# Editing a nanobody against a bacterial GH16 protein

The target is a bacterial GH16 domain-containing protein, possibly represented here by a single domain. The site spans several β-strands and adjoining loops, mixing hydrophobic side chains with polar groups and exposed backbone.

Target sequence: MRSAQILGIAFVSSIAFAPLAEAKSVSFSGYQWEVRGGQGGPGPNTWDDRNAWVDANGYLHLKIAWRNGRWTAAEVYMPQQRLGFGTYQFKVIGRPDLFDDNVVLGLFNYTRPDVGPDATNEIDIEFAKWGGSQPQMGNWAVYPAVTGIPYSHQAYPISLGGTYSTHRFQWSSSQVFFQALHGHQDGNVNQMASWLFNPPDSVQRVPQNPLPVHMNFWLFQGRAPKNGQEAEVVIAEFKFTPAP

Starting nanobody: QVQLVESGGGSVQAGGSLRLSCAASGSTSSVYVFGWFRQAPGKEREGVAALITPVDIPYYANSVKGRFTVSLDNAKNTVYLQMNSLKPEDTALYYCAARSSSGVVQLRASQFDYWGQGTQVTVSA

In silico complex, binder last:
């Protein structure tokens, strides 16, 4: 069953009645982000709010760490804001091309109950080999606006010459255009890969409503990294440019 | 079926400019990406630039960024490669390529289905 693993389920337990520990919040790239704590999917994982922080340079750190006898993961998300059509750009510091087979980085927007159920209304940039079942590290996916239609996805190989890369999706009512680029840049120079998802039934297959942005760094199926090592990735900037 | 014919090659001194043309014919409306590749003697064919036609977004190898520009004239079904600030290491046989299938685009020769015969570019020191 490849599709669920490739998608990397960005599952948020938004309807739990017992509040988890009071949520930590960080300012990053001009937005407010809530830092997740507790237990839950994807994985499942133990989410630790110490595993996401903003440093003195204003960069967001996401860490997978061994803490008190368990592996812990990181997720941040917009608790209030929802962003619509436009360009979503993430400047990454690190080597997502070299992540352990069980490590997943997700840069995505995600549905909420008033928009649609899980497995709808989601656009993903993910770096994952899903436990080693997929040889390519790069993953792009678009979940439909409505239920009953399968999501669309592409895997691609990624090989970085250094630690700086730019990852982007451009979202409109009719299409999503994904790009992976070497280095930190706002333009189209030095692309590694791209994918245009422009289905003819776009009203059904492309999300149509504003959505919150999430970033997570987690363990596939909740399993320890195969190399037994903690992992860390840095997001230097998130930039949203609204469509005209 | 897409046919591709390159032109505009030649000899130039370092620092000079050339513009390559690739005339496309046949099922050209179905082309998803046009590419420019080059092959120097004793080396493997390498990607230089590509243009993703539905979004008109260029793609450049690091070795040519800032110096080369790819563009498409839809009316003439002609893809151009403007090469400025040419260096001796740009000397190669240059090929136009095309692919009609959608999907992930990388600047790799194996992703392209249609190829021209090539035009020689020689840059002297």
């Amino acid at each position: 069953m490849r599709s669920a693993q490739i998608l990397g389920i960005a599952f948020v337990s938004s309807i739990a009645f017992a509040p988890l520990a009071e949520a930590k919040s960080v300012s990053f790239s001009g937005y407010q982000w809530e830092v997740r704590g507790g237990q839950g999917g994807p994985g499942p994982n133990t989410w630790d709010d110490r595993n996401a922080w903003v440093d003195a340079n204003g960069y967001l750190h996401l860490k997978i760490a061994w803490r008190n006898g368990r592996w812990t993961a990181a997720e941040v998300y917009m608790p209030q804001q929802r962003l619509g059509f436009g360009t979503y750009q993430f400047k990454v510091i690190g080597r997502p091309d070299l992540f352990d087979d069980n490590v997943v980085l997700g840069l995505f927007n995600y549905t909420r109950p008033d928009v649609g159920p899980d497995a709808t209304n989601e656009i993903d940039i993910e770096f994952a080999k899903w436990g080693g079942s997929q040889p390519q590290m790069g993953n792009w996916a678009v979940y439909p606006a409505v239920t009953g239609i399968p999501y669309s996805h592409q895997a691609y190989p990624i090989s970085l010459g250094g630690t700086y890369s730019t990852h982007r999706f451009q979202w409109s009512s009719s299409q999503v255009f994904f790009q992976a680029l070497h280095g930190h840049q706002d333009g189209n120079v030095n692309q590694m890969a791209s994918w245009l998802f422009n289905p003819p039934d776009s009203v059904q297959r492309v999300p149509q409503n504003p959505l919150p942005v999430h970033m997570n760094f987690w363990l596939f199926q909740g399993r320890a990294p195969k190399n037994g090592q903690e992992a860390e990735v840095v997001i230097a900037e998130f930039k949203f440019t609204p469509a005209p | 079926q897409v046919q591709l014919v390159e032109s505009g090659g030649g000899s130039v001194q370092a620092g000079g400019s050339l513009r390559l043309s690739c005339a496309a014919s046949g099922s050209t409306s179905s082309v998803y990406v046009f590419g420019w590749f080059r092959q120097a003697p004793g080396k493997e064919r390498e990607g230089v630039a590509a243009l993703i036609t539905p979004v008109d977004i260029p793609y450049y190898a690091n070795s040519v960024k800032g110096r080369f520009t790819v563009s498409l004239d839809n009316a003439k079904n002609t893809v151009y490669l403007q090469m400025n600030s040419l260096k001796p290491e740009d000397t190669a046989l240059y090929y136009c390529a095309a692919r009609s299938s959608s999907g992930v685009v990388q600047l790799r020769a194996s992703q392209f289905d249609y190829w021209g015969q090539g035009t020689q570019v020689t840059v002297s020191a």

Every structure and effect on binding here comes from a computer model's assessment of the interface, not from measurement. Each step edits the best design so far, called the template. Numbering is sequential along each chain, with no antibody scheme, and all residues named from 140 upward are the target's.

## Q106R

In CDR3, the binder's Gln106 rests against target Pro157 and Ala193 and hydrogen-bonds to the Pro157 backbone. What does arginine do here?

Predicted affinity is far lower, so glutamine stays. No reliable pose emerges, leaving no contacts to explain the drop.

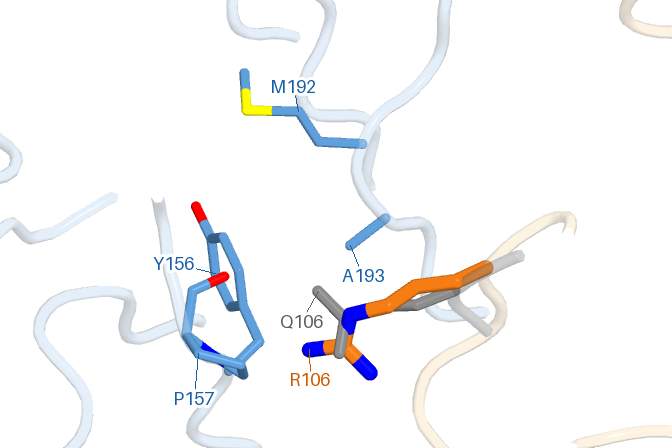
Q106R near target Pro157 and Ala193, with the old side chain gray, the new one orange and target residues blue. Dashes in these pictures mark polar contacts in a single prediction; the text follows the consensus of the predictions, so the two can differ.

## P58S

The binder's Pro58, in CDR2, only grazes target Asn188. How does serine compare?

It is predicted to bind better and enters the template. The Ser58 backbone hydrogen-bonds to Asn188, while binder Gln106 leaves Pro157. Removing proline's ring frees a backbone NH, which may help in this setting.

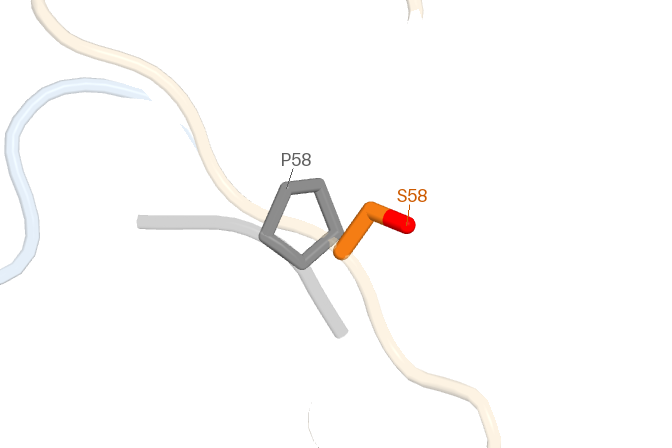
P58S in close-up.

## S58T

Binder Ser58 bonds to target Asn188 through its backbone. What happens with threonine?

The variant underperforms in silico and is dropped. The bond persists, so the contacts offer no explanation, though threonine's branching may suit the local backbone less well.

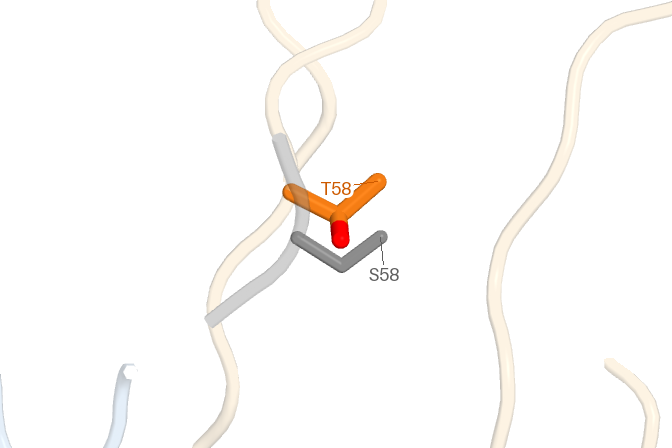
S58T in close-up.

## I57V and Y59I

In CDR2, binder Ile57 lies against target Phe177, and Tyr59 against Asn188 and Gln191. What if they become valine and isoleucine?

Predicted affinity is higher, and both edits carry forward. Val57 still meets Phe177, and Ile59 keeps Gln191. Smaller side chains may sit more comfortably on this surface, but neither edit can be credited alone.

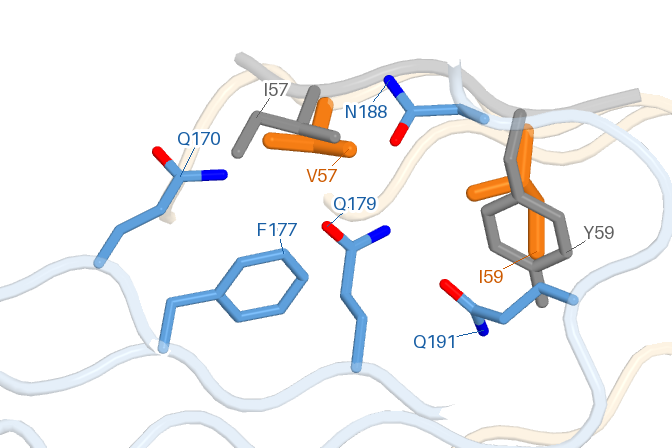
I57V and Y59I beside target Phe177, Asn188 and Gln191.

## V57I and G103V

Binder Val57 contacts target Phe177, while Gly103 in CDR3 brushes Ser194 and Trp195. How do isoleucine and valine fare in their places?

The pair is predicted to bind far worse and is discarded. Ile57 retains Phe177, Val103 skims Ser194, and binder Tyr32 gains contact with Leu196. CDR3 may need glycine's flexibility, although the edit at 57 could share the blame.

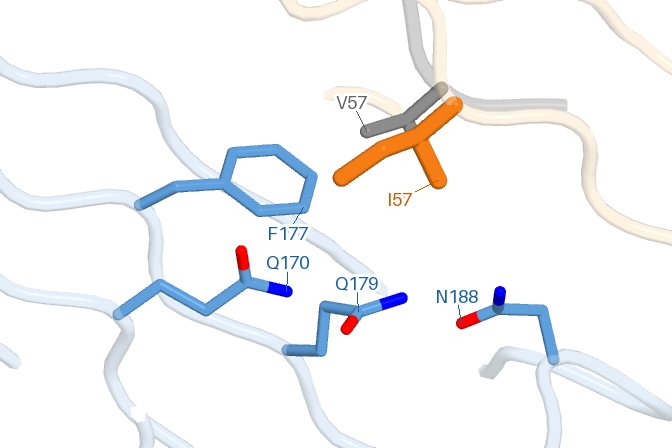
V57I near target Phe177 and Gln179.

## I52L and Q106Y

The binder's Ile52, in CDR2, sits on target Phe177; Gln106 now touches Ala193 and bonds to the Met192 backbone. What do leucine and tyrosine bring?

They underperform heavily in silico, and the template stands. Leu52 keeps Phe177. Tyr106 bonds to the Pro157 backbone and lies against Pro157, Met192 and Ala193, while binder Val104 reaches Trp140. These added contacts do not explain the loss.

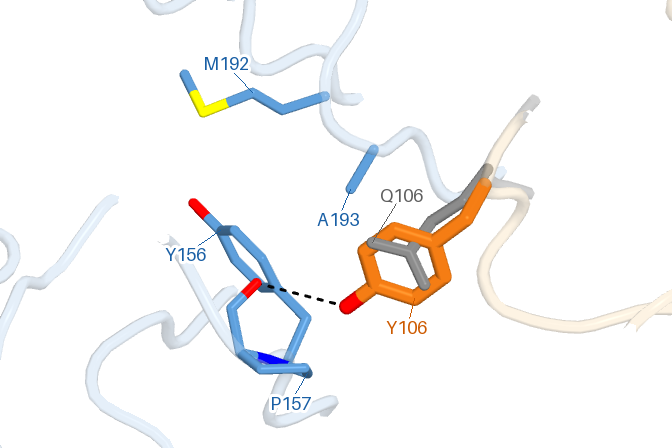
Q106Y among target Pro157, Met192 and Ala193.

## G103S and V105Y

Binder Gly103 lightly touches target Ser194 and Trp195, and Val105 pairs backbone to backbone with Ser194. What if serine and tyrosine replace them?

Predicted affinity is much lower, so neither is kept. Ser103 grazes the same residues plus Gln154, and Tyr105 preserves the pairing. Binder Tyr32 gains Leu196, while Gln106 trades its Met192 hydrogen bond for simple contact. Extra bulk may shift CDR3 along the strand.

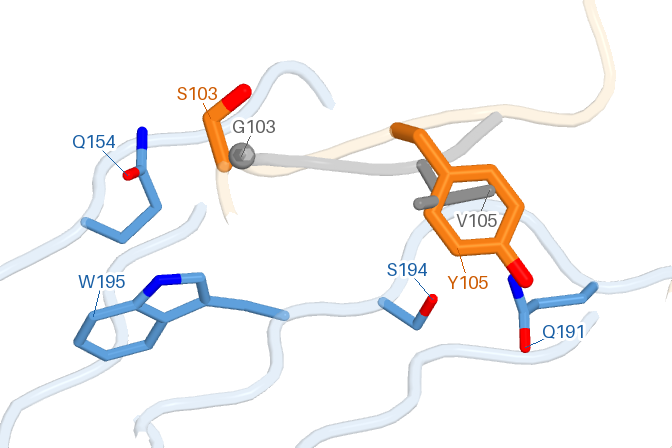
G103S and V105Y near target Gln154, Ser194 and Trp195.

## V55M and I59N

In CDR2, binder Val55 contacts target Phe177 and Leu196, and Ile59 meets Gln191. How do methionine and asparagine compare?

This design is predicted to bind much worse and is set aside. Met55 keeps both partners. Asn59 contacts Asn188 and Gln191, bonding to both backbones and the Gln191 side chain, and binder Gln106 regains Pro157. The new bonds may not repay the cost of stripping water from asparagine, or methionine may fit poorly.

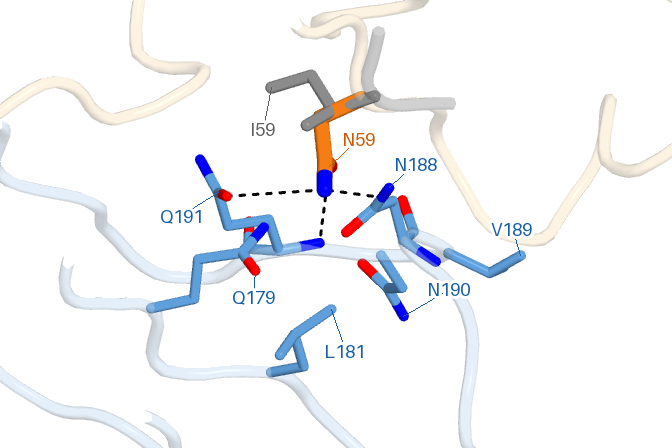
I59N beside target Asn188 and Gln191.

## I52F and V55I

Binder Ile52 and Val55 share target Phe177, with Val55 also touching Leu196. What follows from phenylalanine at 52 and isoleucine at 55?

The variant greatly underperforms in silico and is dropped. Its pose is uncertain, so crowding around Phe177 is only a possibility.

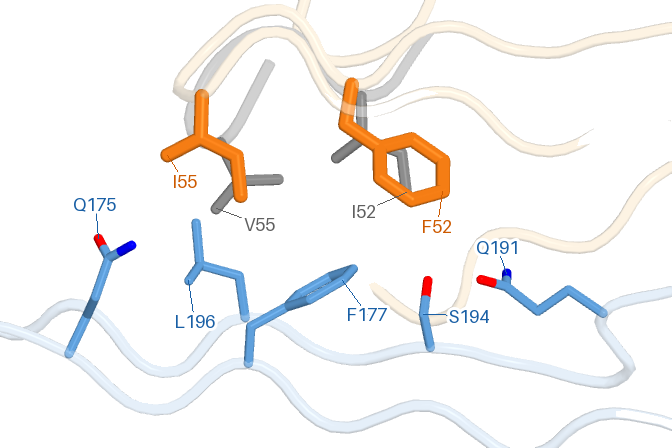
I52F and V55I laid onto the template's pose near target Phe177 and Leu196.

## S58G and V105P

Binder Ser58 and Val105 make backbone hydrogen bonds to target Asn188 and Ser194, respectively. What happens with glycine and proline?

Predicted affinity is far lower, and the template is retained. The complex cannot be modelled reliably. Proline lacks a backbone NH and could disrupt pairing with Ser194, while glycine could loosen CDR2.

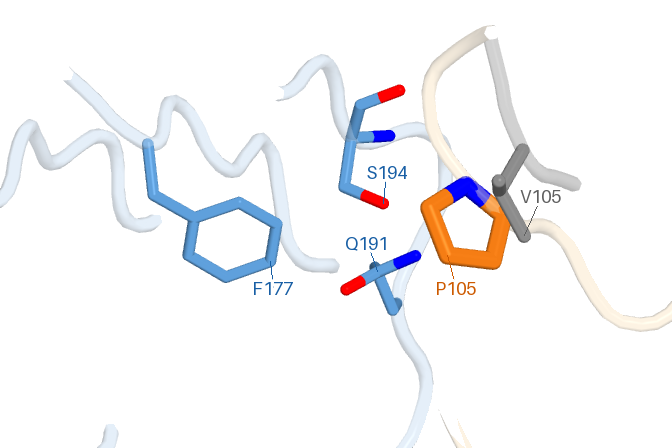
V105P overlaid on the template's pose near target Ser194.

## V104I

In CDR3, binder Val104 lies against target Gln154 and Tyr156. How does isoleucine fare?

Predicted affinity is about the same, and valine stays. Ile104 touches the same residues, suggesting that the extra carbon fits but adds little.

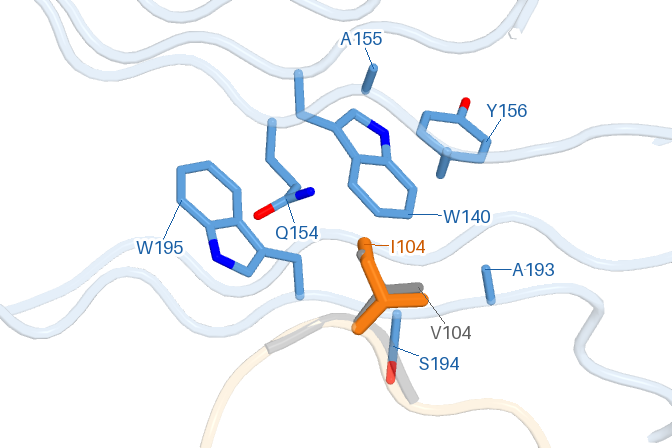
V104I beside target Gln154 and Tyr156.

## V55Y and V104T

Binder Val55 rests on target Phe177 and Leu196, and Val104 on Gln154 and Tyr156. What if they become tyrosine and threonine?

The pair is predicted to bind far worse and is discarded. No dependable pose results. Tyrosine may be too large, or threonine's hydroxyl may sit poorly against the Tyr156 ring.

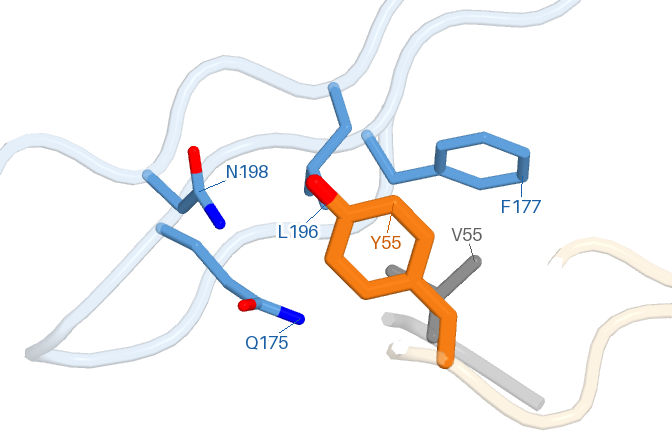
V55Y laid onto the template's pose near target Phe177 and Leu196.

## Y32V and V104G

The binder's Tyr32, in CDR1, just reaches target Leu196, while Val104 contacts Gln154 and Tyr156. What do valine at 32 and glycine at 104 do?

They underperform severely in silico, and neither carries forward. The binder's placement is unresolved, but glycine would remove the side chain that covers Tyr156, a plausible cost.

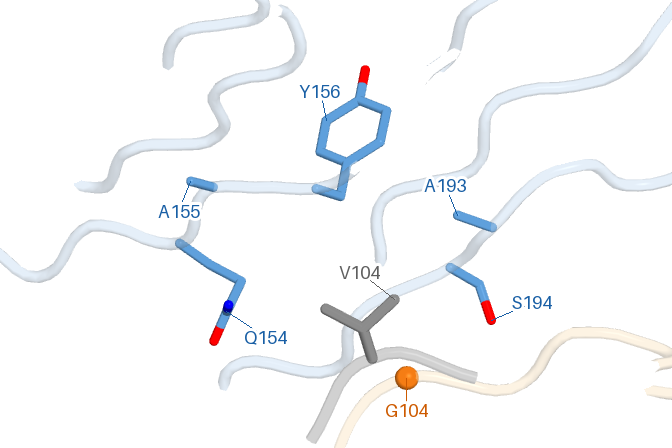
V104G overlaid on the template's pose near target Gln154 and Tyr156.

## V55K and V57F

Binder Val55 and Val57 both touch target Phe177, and Val55 also meets Leu196. How do lysine and phenylalanine compare?

Predicted affinity is much lower, so both valines remain. There is no trustworthy pose, though a charge on this hydrophobic patch or a bulky ring beside it could be responsible.

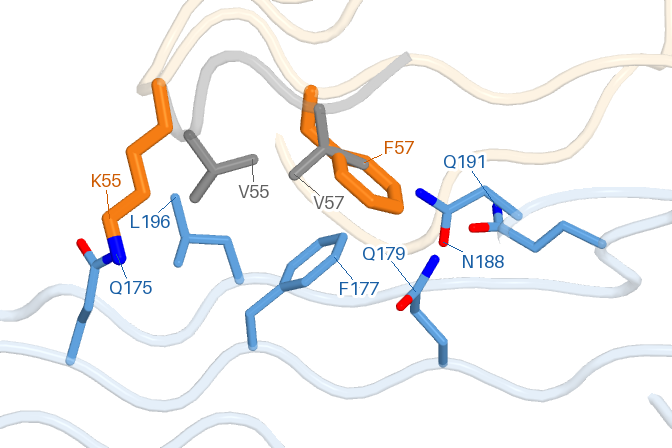
V55K and V57F laid onto the template's pose near target Phe177 and Leu196.

## Y32F and I59Y

Binder Tyr32 grazes target Leu196, and Ile59 sits against Gln191. What happens with phenylalanine at 32 and tyrosine at 59?

The design is predicted to bind worse and is not kept. Phe32 settles against Leu196, and Tyr59 touches Asn188 and Gln191, so lost contacts cannot account for the result.

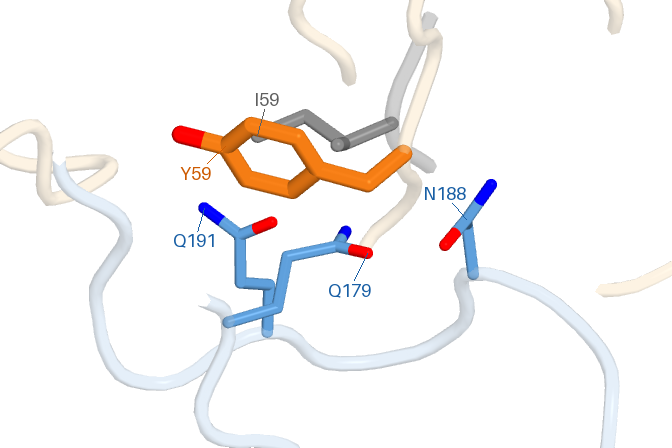
I59Y beside target Asn188 and Gln191.

## S58P and L107N

Binder Ser58 has a backbone bond to target Asn188, while Leu107 in CDR3 makes no lasting target contact. What if they become proline and asparagine?

The pair outperforms the template in silico and replaces it. Pro58 only brushes Asn188, Asn107 finds no consistent partner, and binder Gln106 loses its Met192 bond. The contacts do not explain the gain. Since serine earlier beat proline, Asn107 may be helping indirectly, perhaps through CDR3's shape, but it is not tested alone.

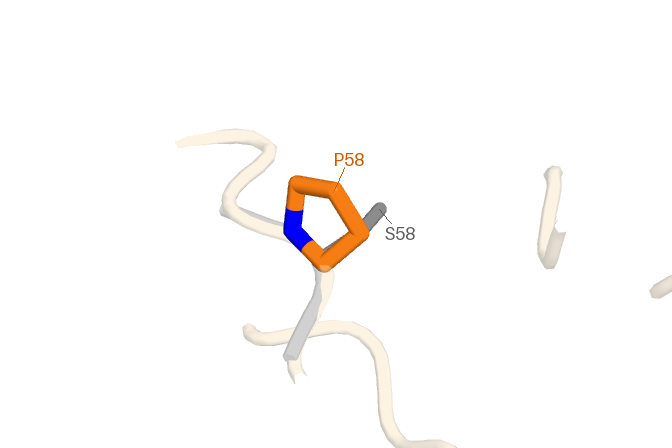
S58P in close-up.

## I59Y and N107L

Binder Ile59 now contacts target Asn188 and Gln191, and Asn107 has no regular target partner. How do tyrosine and leucine fare?

Predicted affinity is far lower, and the template holds. Tyr59 touches only Gln191, and Leu107 makes no stable contact, although binder Val104 gains Trp140 and Gln106 recovers its Met192 bond. Each edit undoes part of an earlier favorable pair, so either could contribute.

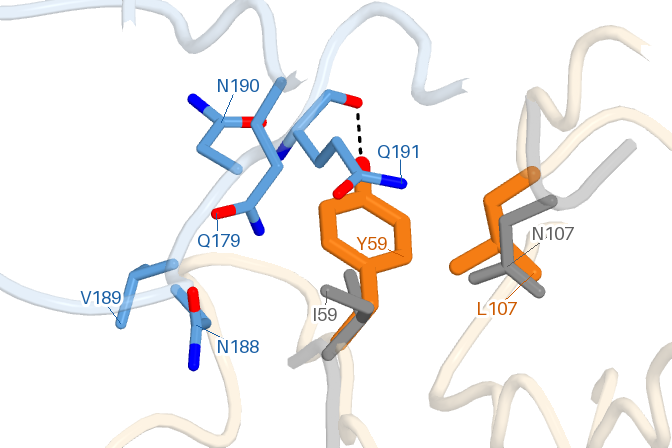
I59Y and N107L with target Asn188 and Gln191.

## What does this target want from a binder?

The best design carries I57V, Y59I and L107N and is predicted to bind far better than the start, with a confidently modelled interface.

Final sequence: QVQLVESGGGSVQAGGSLRLSCAASGSTSSVYVFGWFRQAPGKEREGVAALITPVDVPIYANSVKGRFTVSLDNAKNTVYLQMNSLKPEDTALYYCAARSSSGVVQNRASQFDYWGQGTQVTVSA

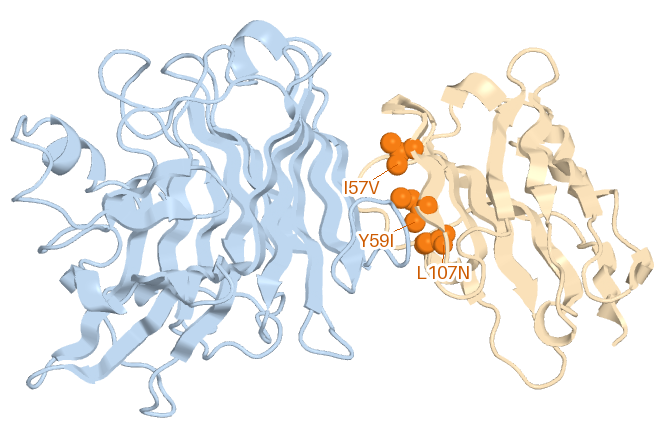
The final complex, with the target pale blue, the binder pale orange and side chains that differ from the start as orange spheres.

The predictions favor compact hydrophobic side chains in CDR2: binder Ile52, Pro54, Val55 and Val57 cover target Phe177 and Leu196. Beside target Asn188 and Gln191, designs with Ile59 fare better than those with tyrosine or asparagine, always alongside other edits. The binder's framework holds the same loop, with Tyr60 bonding backbone to backbone with Asn188 and Asn190, Asn62 touching Val189 and Asn190, and Lys65 touching Val189.

In CDR3, the predictions favor valine or isoleucine at 104 against target Gln154 and Tyr156, Val105 paired with the Ser194 backbone, and Gln106 against Pro157 and Ala193. Gly103 and Asn107 accompany the best result despite little direct contact.

They disfavor arginine at 106 and threonine at 58. Paired edits also suggest avoiding bulk or charge around target Phe177, larger residues at binder position 103, glycine or threonine at 104, and proline or tyrosine at 105. Extra contacts alone are a poor guide to higher predicted affinity.